The target was the acyl-CoA thioester hydrolase YbgC from Muribaculaceae, possibly a single domain of it: MNIPEAKFEFHHRTPVQTRFNDVDMFGHLNNSVYMQFADLAKMHYFRQFMGGEFDPRRLGVVVANINCDFYAPAYIDDRLEVLTAVVSIANSSLVMEQRIIDERSQVKCICRTVMVGFNVATAQAEPISNQWRRDLSAYEGRELSK

The starting design was a 76-residue minibinder: SIQFIINPFLPLLLYKDNITEEDIKYVRRFIEIQEKMYEKNKDKMSEQQKKMQLDSIKYIKEIEKKVVEKYKEQNQ

The site was largely hydrophobic. The binder's N-terminal loop lay along target strand residues Val62, Val63, Val116 and Phe118, with a backbone hydrogen bond from binder Ile6 to Val63. The binder's first helix met a patch around target Met43, Phe54 and Pro56, and its second helix ran from target Arg57 to the loop carrying Val120 and Ala121.

All structures and binding effects here came from computation, not experiment. Each variant was compared with its parent, the best design up to that point.

For binder Phe30 to Lys, the predicted binding verdict was strongly unfavorable. In the parent, this ring on the second helix rested against target Val120, but the variant could not be placed reliably on the target. A charged amine was probably a poor replacement for a ring beside so nonpolar a surface.

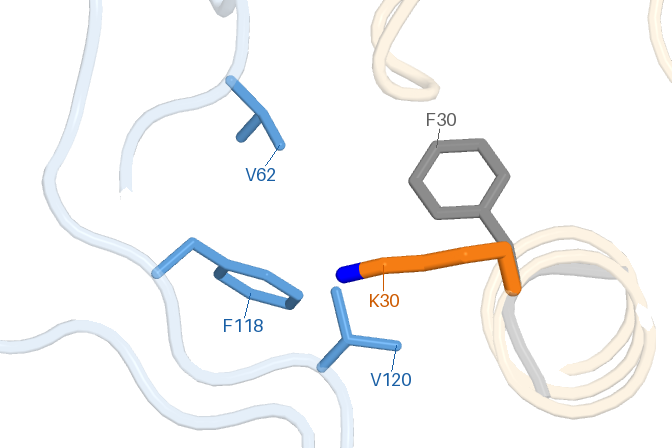
Phe30 to Lys, laid onto the parent's pose near Val62, Phe118 and Val120, with the old side chain gray, the new one orange and target residues blue. The close-ups each come from a single predicted structure, whose polar contacts are dashed; the text counts only contacts that most of the models share.

The model said Asp23 to Asn weakened the interface. Asp23, on the second helix, had formed a salt bridge with target Arg57, whereas the neutral amide only grazed it. Like-charge pairings of binder Asp23 with target Asp55 and binder Lys16 with Arg57 also disappeared, but that relief apparently did not make up for the lost bridge.

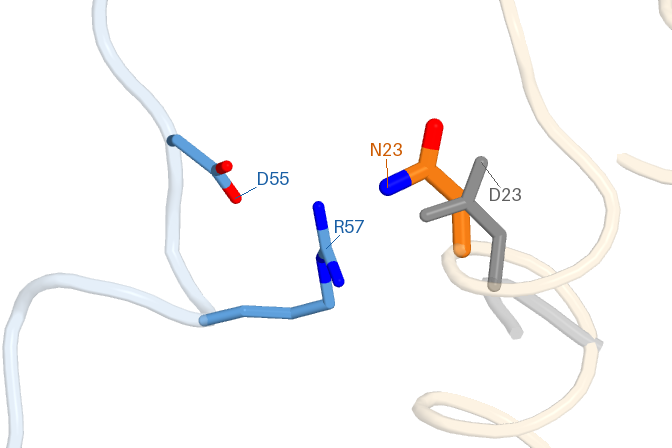
Asp23 to Asn, with target Asp55 and Arg57.

With Ile5 to Val, the binder was expected to bind about as before. In the N-terminal loop, Ile5 had touched target Val62 and Phe118, and the shorter valine reached only Val62. The contact with Phe118 seemed dispensable while a branched hydrocarbon remained here. The parent was retained.

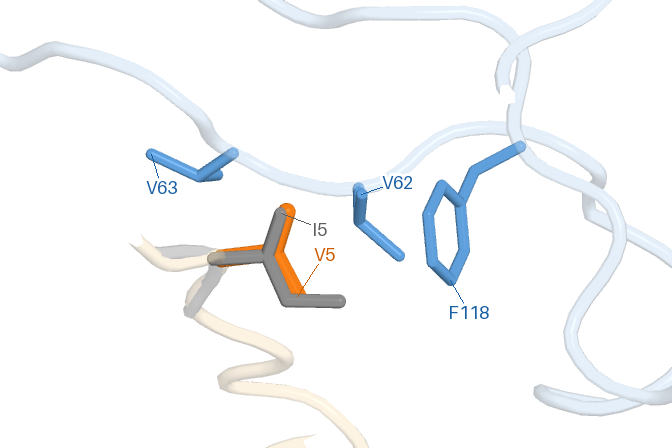
Ile5 to Val, with target Val62, Val63 and Phe118.

When Ile33 was changed to Phe, predicted binding went down. Ile33 had nestled from the second helix among target Phe118, Val120 and Ala123, and the model found no dependable pose for the variant. Both side chains are hydrophobic, so the ring's greater bulk and flat shape were the likelier problem.

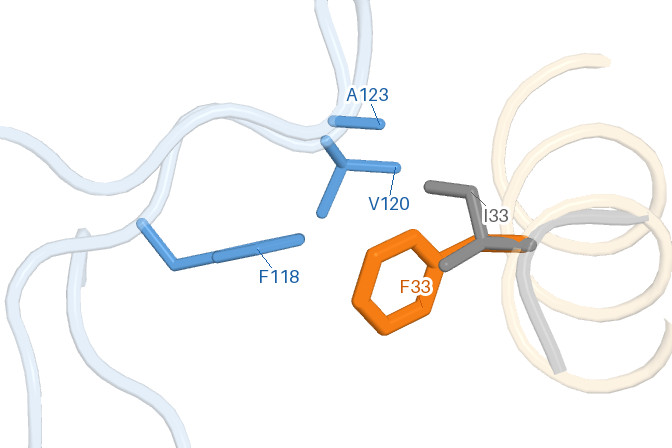
Ile33 to Phe, laid onto the parent's pose near target Phe118, Val120 and Ala123.

For Phe9 to Tyr, the computed verdict was unfavorable. Phe9, on the first helix, had been surrounded by target Lys42, Met43, Phe54, Pro56 and Leu59, and the variant's placement was uncertain. Tyrosine adds only a hydroxyl, which suggested that this mostly nonpolar pocket lacked the room or a hydrogen-bond partner for it.

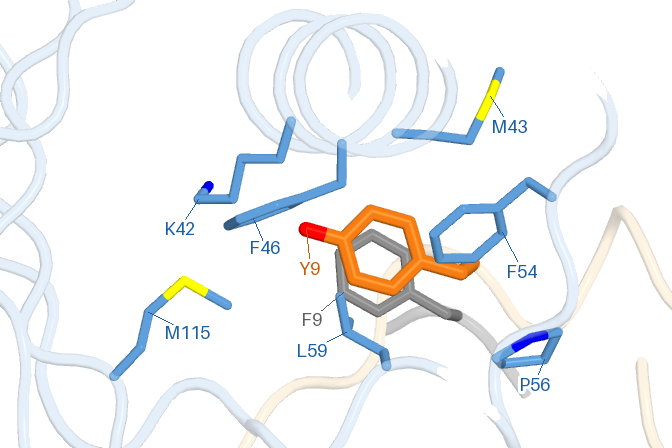
Phe9 to Tyr, with target residues including Lys42, Met43, Phe54, Pro56 and Leu59.

According to the model, Leu13 to Arg greatly weakened the interface. Leu13, a helical turn beyond Phe9, had covered target Pro56, and no trustworthy complex emerged with arginine. The substitution probably spoiled a hydrophobic contact, and it may also have brought positive charge too near target Arg57.

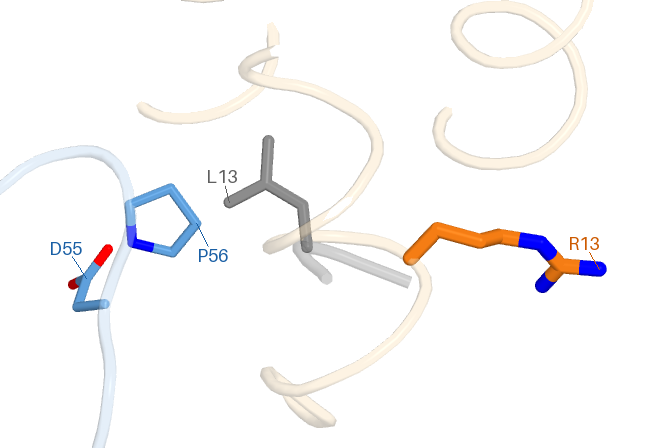
Leu13 to Arg, laid onto the parent's pose near target Asp55 and Pro56.

With Phe9 to Arg, the binder was predicted to bind far less avidly. The pose was too uncertain to assign new contacts. Taking the ring's place against target Met43, Phe54 and Leu59 would mean burying a charge close to target Lys42, a plausible reason for the loss.

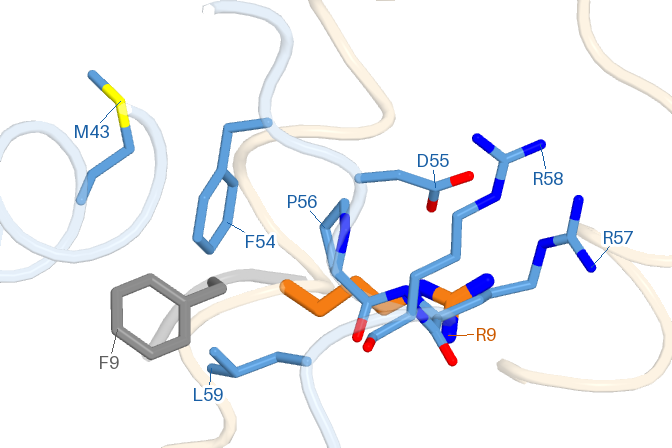
Phe9 to Arg, laid onto the parent's pose near target residues including Met43, Phe54, Pro56 and Leu59.

Changing Phe9 to Ser sent predicted binding sharply down, again without a reliable pose. Serine is small and polar and would leave most of the pocket empty. Taken with tyrosine and arginine, it implied that this position needed both bulk and a wholly nonpolar side chain.

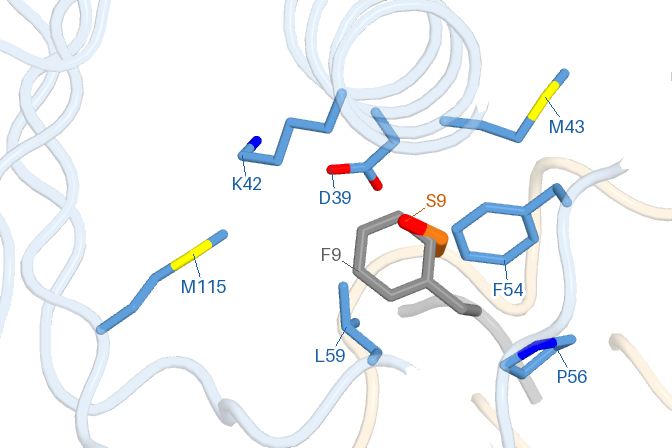
Phe9 to Ser, with target residues including Lys42, Met43, Phe54, Pro56 and Leu59.

For Leu12 to Ile, the predicted verdict was neutral. Both isomers lay against target Met43 and Phe54 from the first helix. This part of the patch appeared to accept either branching pattern at the same size and hydrophobicity. Leu12 stayed in the parent.

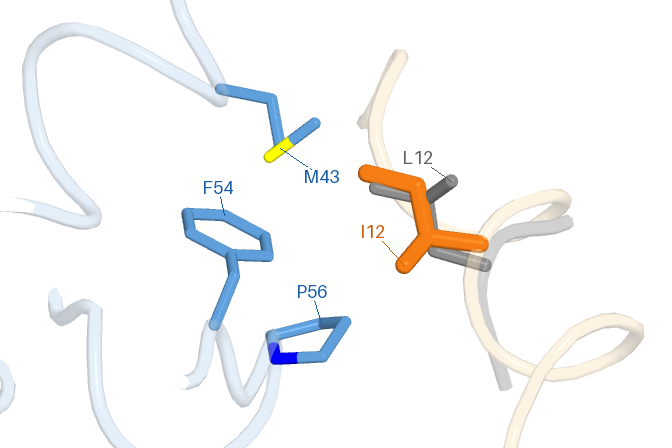
Leu12 to Ile, with target Met43, Phe54 and Pro56.

The model had Pro8 to Ala weakening the interface severely. Pro8, just before the first helix, had touched target Asp39 and Val63, and the variant had no well-defined position on the target. Proline restricts the backbone, so alanine may have loosened the turn that presents binder Phe9, besides offering less contact surface.

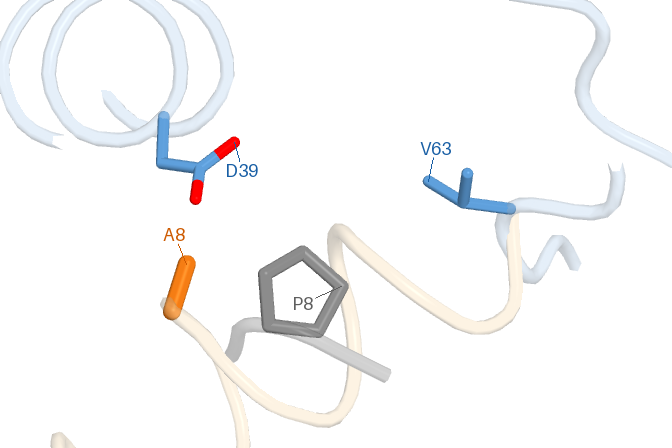
Pro8 to Ala, laid onto the parent's pose near target Asp39 and Val63.

With Ile5 to Thr, the binder was expected to bind much less avidly. The parent's contacts with target Val62 and Phe118 gave way to an uncertain pose. Threonine is nearly the shape of the tolerated valine, with a hydroxyl replacing a methyl, so polarity was the probable cause.

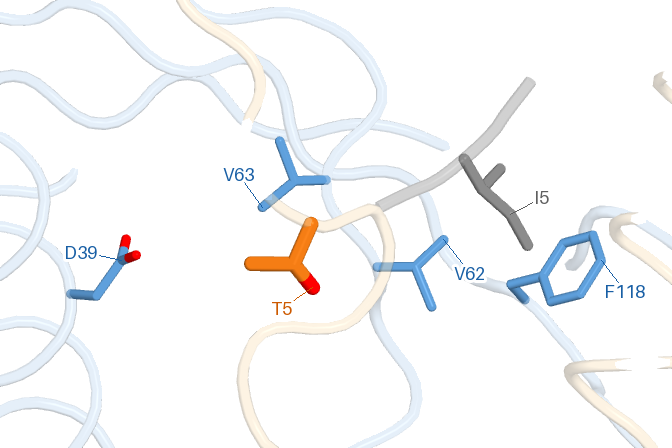
Ile5 to Thr, laid onto the parent's pose near target Asp39, Val62, Val63 and Phe118.

When Ile2 became Gln, predicted binding went up by a large margin. Near the binder's N-terminus, isoleucine had leaned on target Val116, while glutamine lay against target Ala64. A flexible, polar-tipped side chain may suit a partly exposed position, although the exchange of contacts hardly explained so large a gain. This variant became the parent.

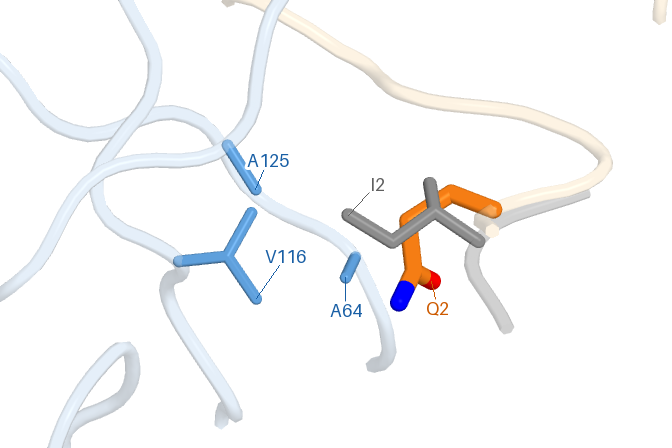
Ile2 to Gln, with target Ala64, Val116 and Ala125.

For Ile60 to Asn, the computed verdict was strongly favorable. Neither residue at this third-helix position made a lasting contact with the target. Elsewhere, binder Gln2 picked up target Val116, binder Phe4 met Ala64 and binder Phe30 met Val62, while binder Pro8 lost Val63 and binder Arg29 stopped lying against Ala121. The effect was presumably indirect, perhaps a shift in how the helices settled together. Asn60 was carried forward with Gln2 in the new parent.

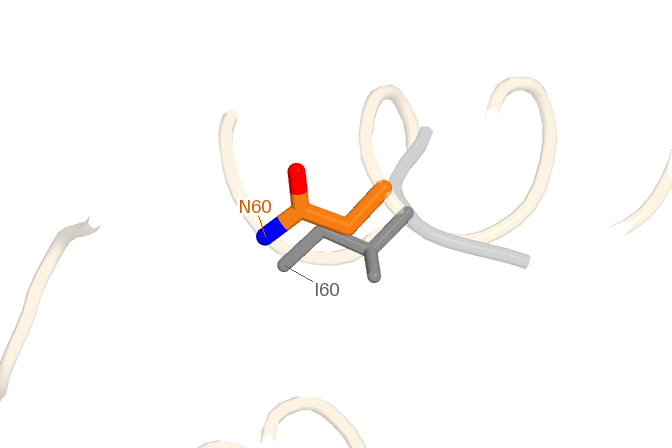
Ile60 to Asn, with no target residue close enough to be drawn.

The model said Ile5 to Phe weakened the interface. The ring touched target Val62 and Phe118 just as isoleucine had, so the contacts alone did not explain the decline. Alongside valine and threonine, it suggested that the position preferred a compact aliphatic side chain to either a polar or an aromatic one.

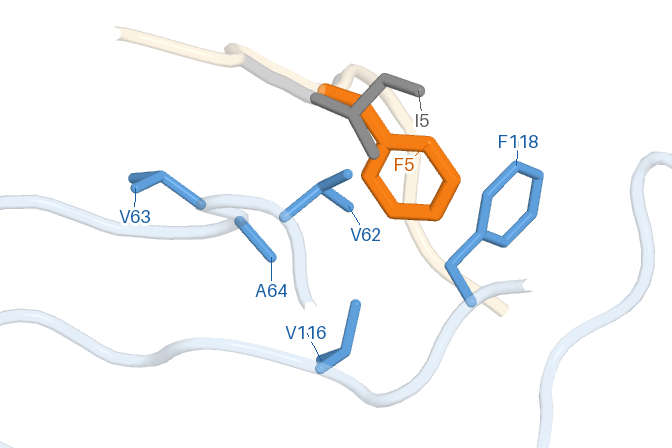
Ile5 to Phe, with target Val62, Val63, Ala64, Val116 and Phe118.

With Leu13 to Pro, the binder was predicted to bind far less avidly. Position 13 lost its hold on target Pro56, which binder Tyr26 now touched, and binder Phe4 left target Ala64. Like arginine, proline removed the leucine's hydrophobic cover, and with no backbone NH it may also have distorted the first helix.

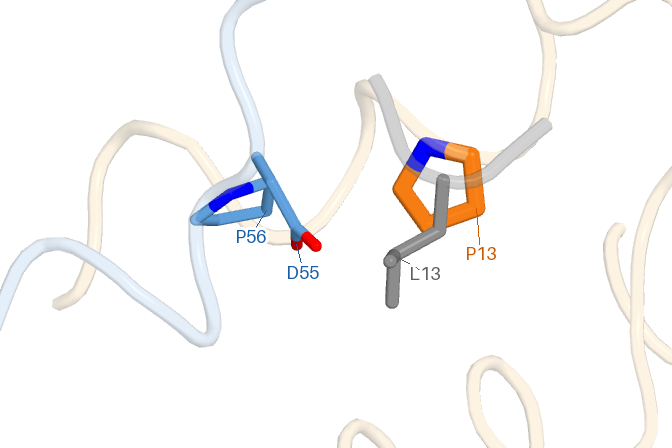
Leu13 to Pro, with target Asp55 and Pro56.

When Arg29 was changed to Ser, predicted binding stayed about level. From the second helix, Arg29 had lain against target Val120 and hydrogen-bonded to the backbone of Val120 and Ala121. Serine only brushed Val120, and binder Pro8 regained target Val63. The hydrogen bonds apparently added little, perhaps because water could satisfy the same groups. The parent was unchanged.

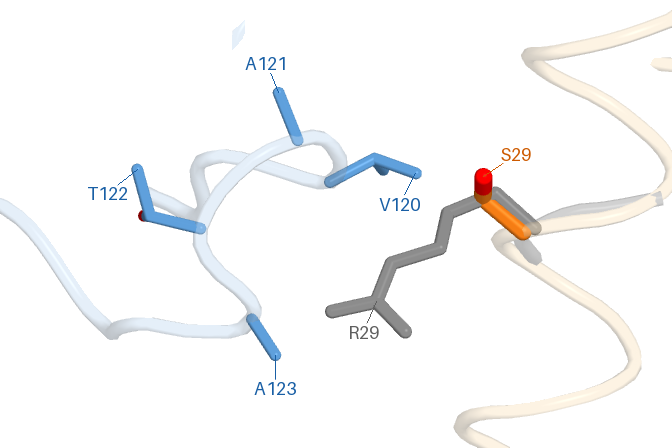
Arg29 to Ser, with target Val120, Ala121, Thr122 and Ala123.

For Phe4 to Lys, the predicted verdict was unfavorable. In the N-terminal loop, the ring had rested on target Ala64, whereas lysine only skimmed Val63 and Ala64. Binder Pro8 gained target Val63 and binder Phe9 gained target Met115, but these seemingly did not offset the loss of a broad nonpolar face against the strand.

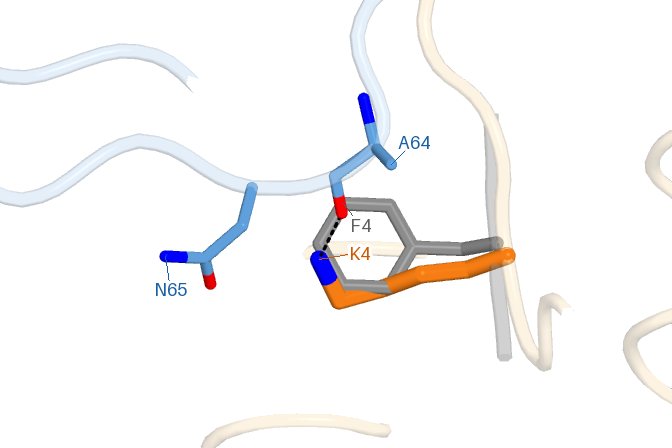
Phe4 to Lys, with target Ala64 and Asn65.

In the model, Arg29 to Lys left the interface about as strong as before. Lysine kept the side-chain contact with target Val120 but not the backbone hydrogen bonds. As with serine, this suggested that the bonds were optional. The parent kept Arg29.

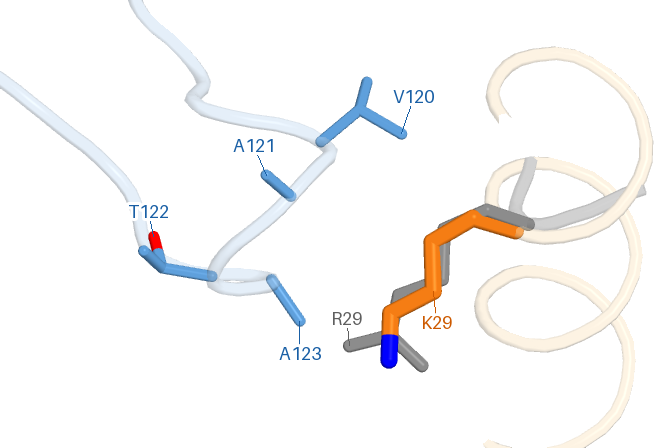
Arg29 to Lys, with target Val120, Ala121, Thr122 and Ala123.

With Phe30 to Trp, the binder was expected to bind much less avidly. Phe30 touched target Val62 in this parent, and the larger ring also reached Phe118 and Val120. Binder Pro8, Glu22 and Tyr26 gained target Val63, Arg57 and Pro56, respectively, but binder Gln2 lost Val116, Phe4 lost Ala64 and Phe9 lost Met43. The extra bulk may have levered the binder out of its seat. With the lysine result, this pointed to a nonpolar side chain of about phenylalanine's size.

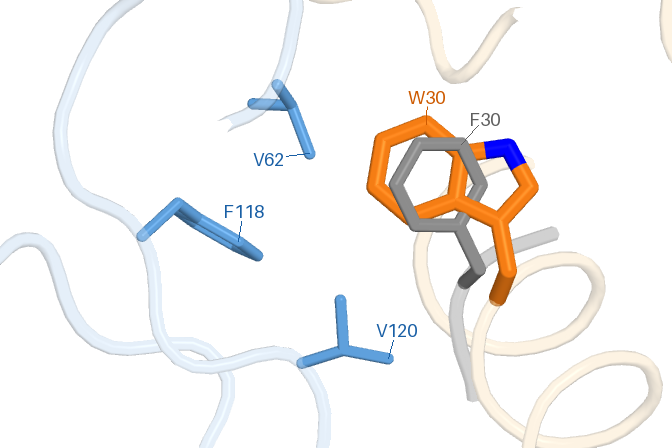
Phe30 to Trp, with target Val62, Phe118 and Val120.

The best design overall carried Ile2 to Gln and Ile60 to Asn. It had a confidently modelled interface and was predicted to bind far better than the starting design: SQQFIINPFLPLLLYKDNITEEDIKYVRRFIEIQEKMYEKNKDKMSEQQKKMQLDSIKYNKEIEKKVVEKYKEQNQ

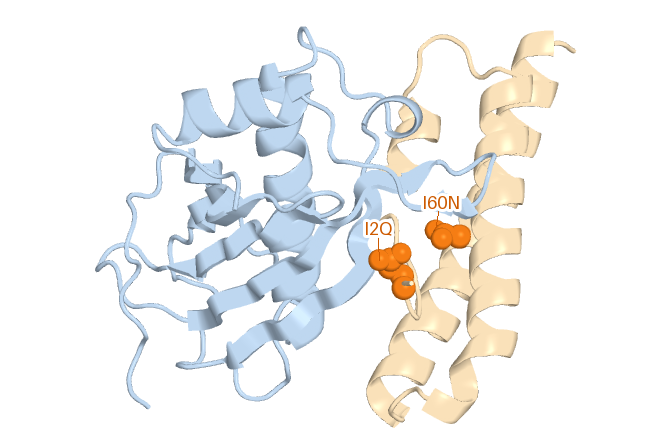
The whole final complex, with the target pale blue, the binder pale orange and the side chains that differ from the start as orange spheres.

The predictions favored a closely fitted hydrophobic interface. On the binder, that meant Phe9 in the pocket around target Met43 and Phe54, flanked by Pro8, Leu or Ile at 12, and Leu13 over target Pro56. Along the target's strands, they favored Phe4 on Ala64, Ile or Val at 5 and Phe30 against Val62, and Ile33 beside Phe118 and Val120. Binder Ile6 and Tyr26 also made contacts but were never varied.

Among polar residues, the predictions favored an acid at binder position 23 to pair with target Arg57, Gln at 2 and, away from the interface, Asn at 60. Position 29 accepted Arg, Lys or Ser. They disfavored polar or charged side chains at binder positions 4, 5, 9, 13 and 30, alanine at 8, proline at 13, and larger aromatic replacements at 5, 30 and 33, even where a bigger ring reached more of the target.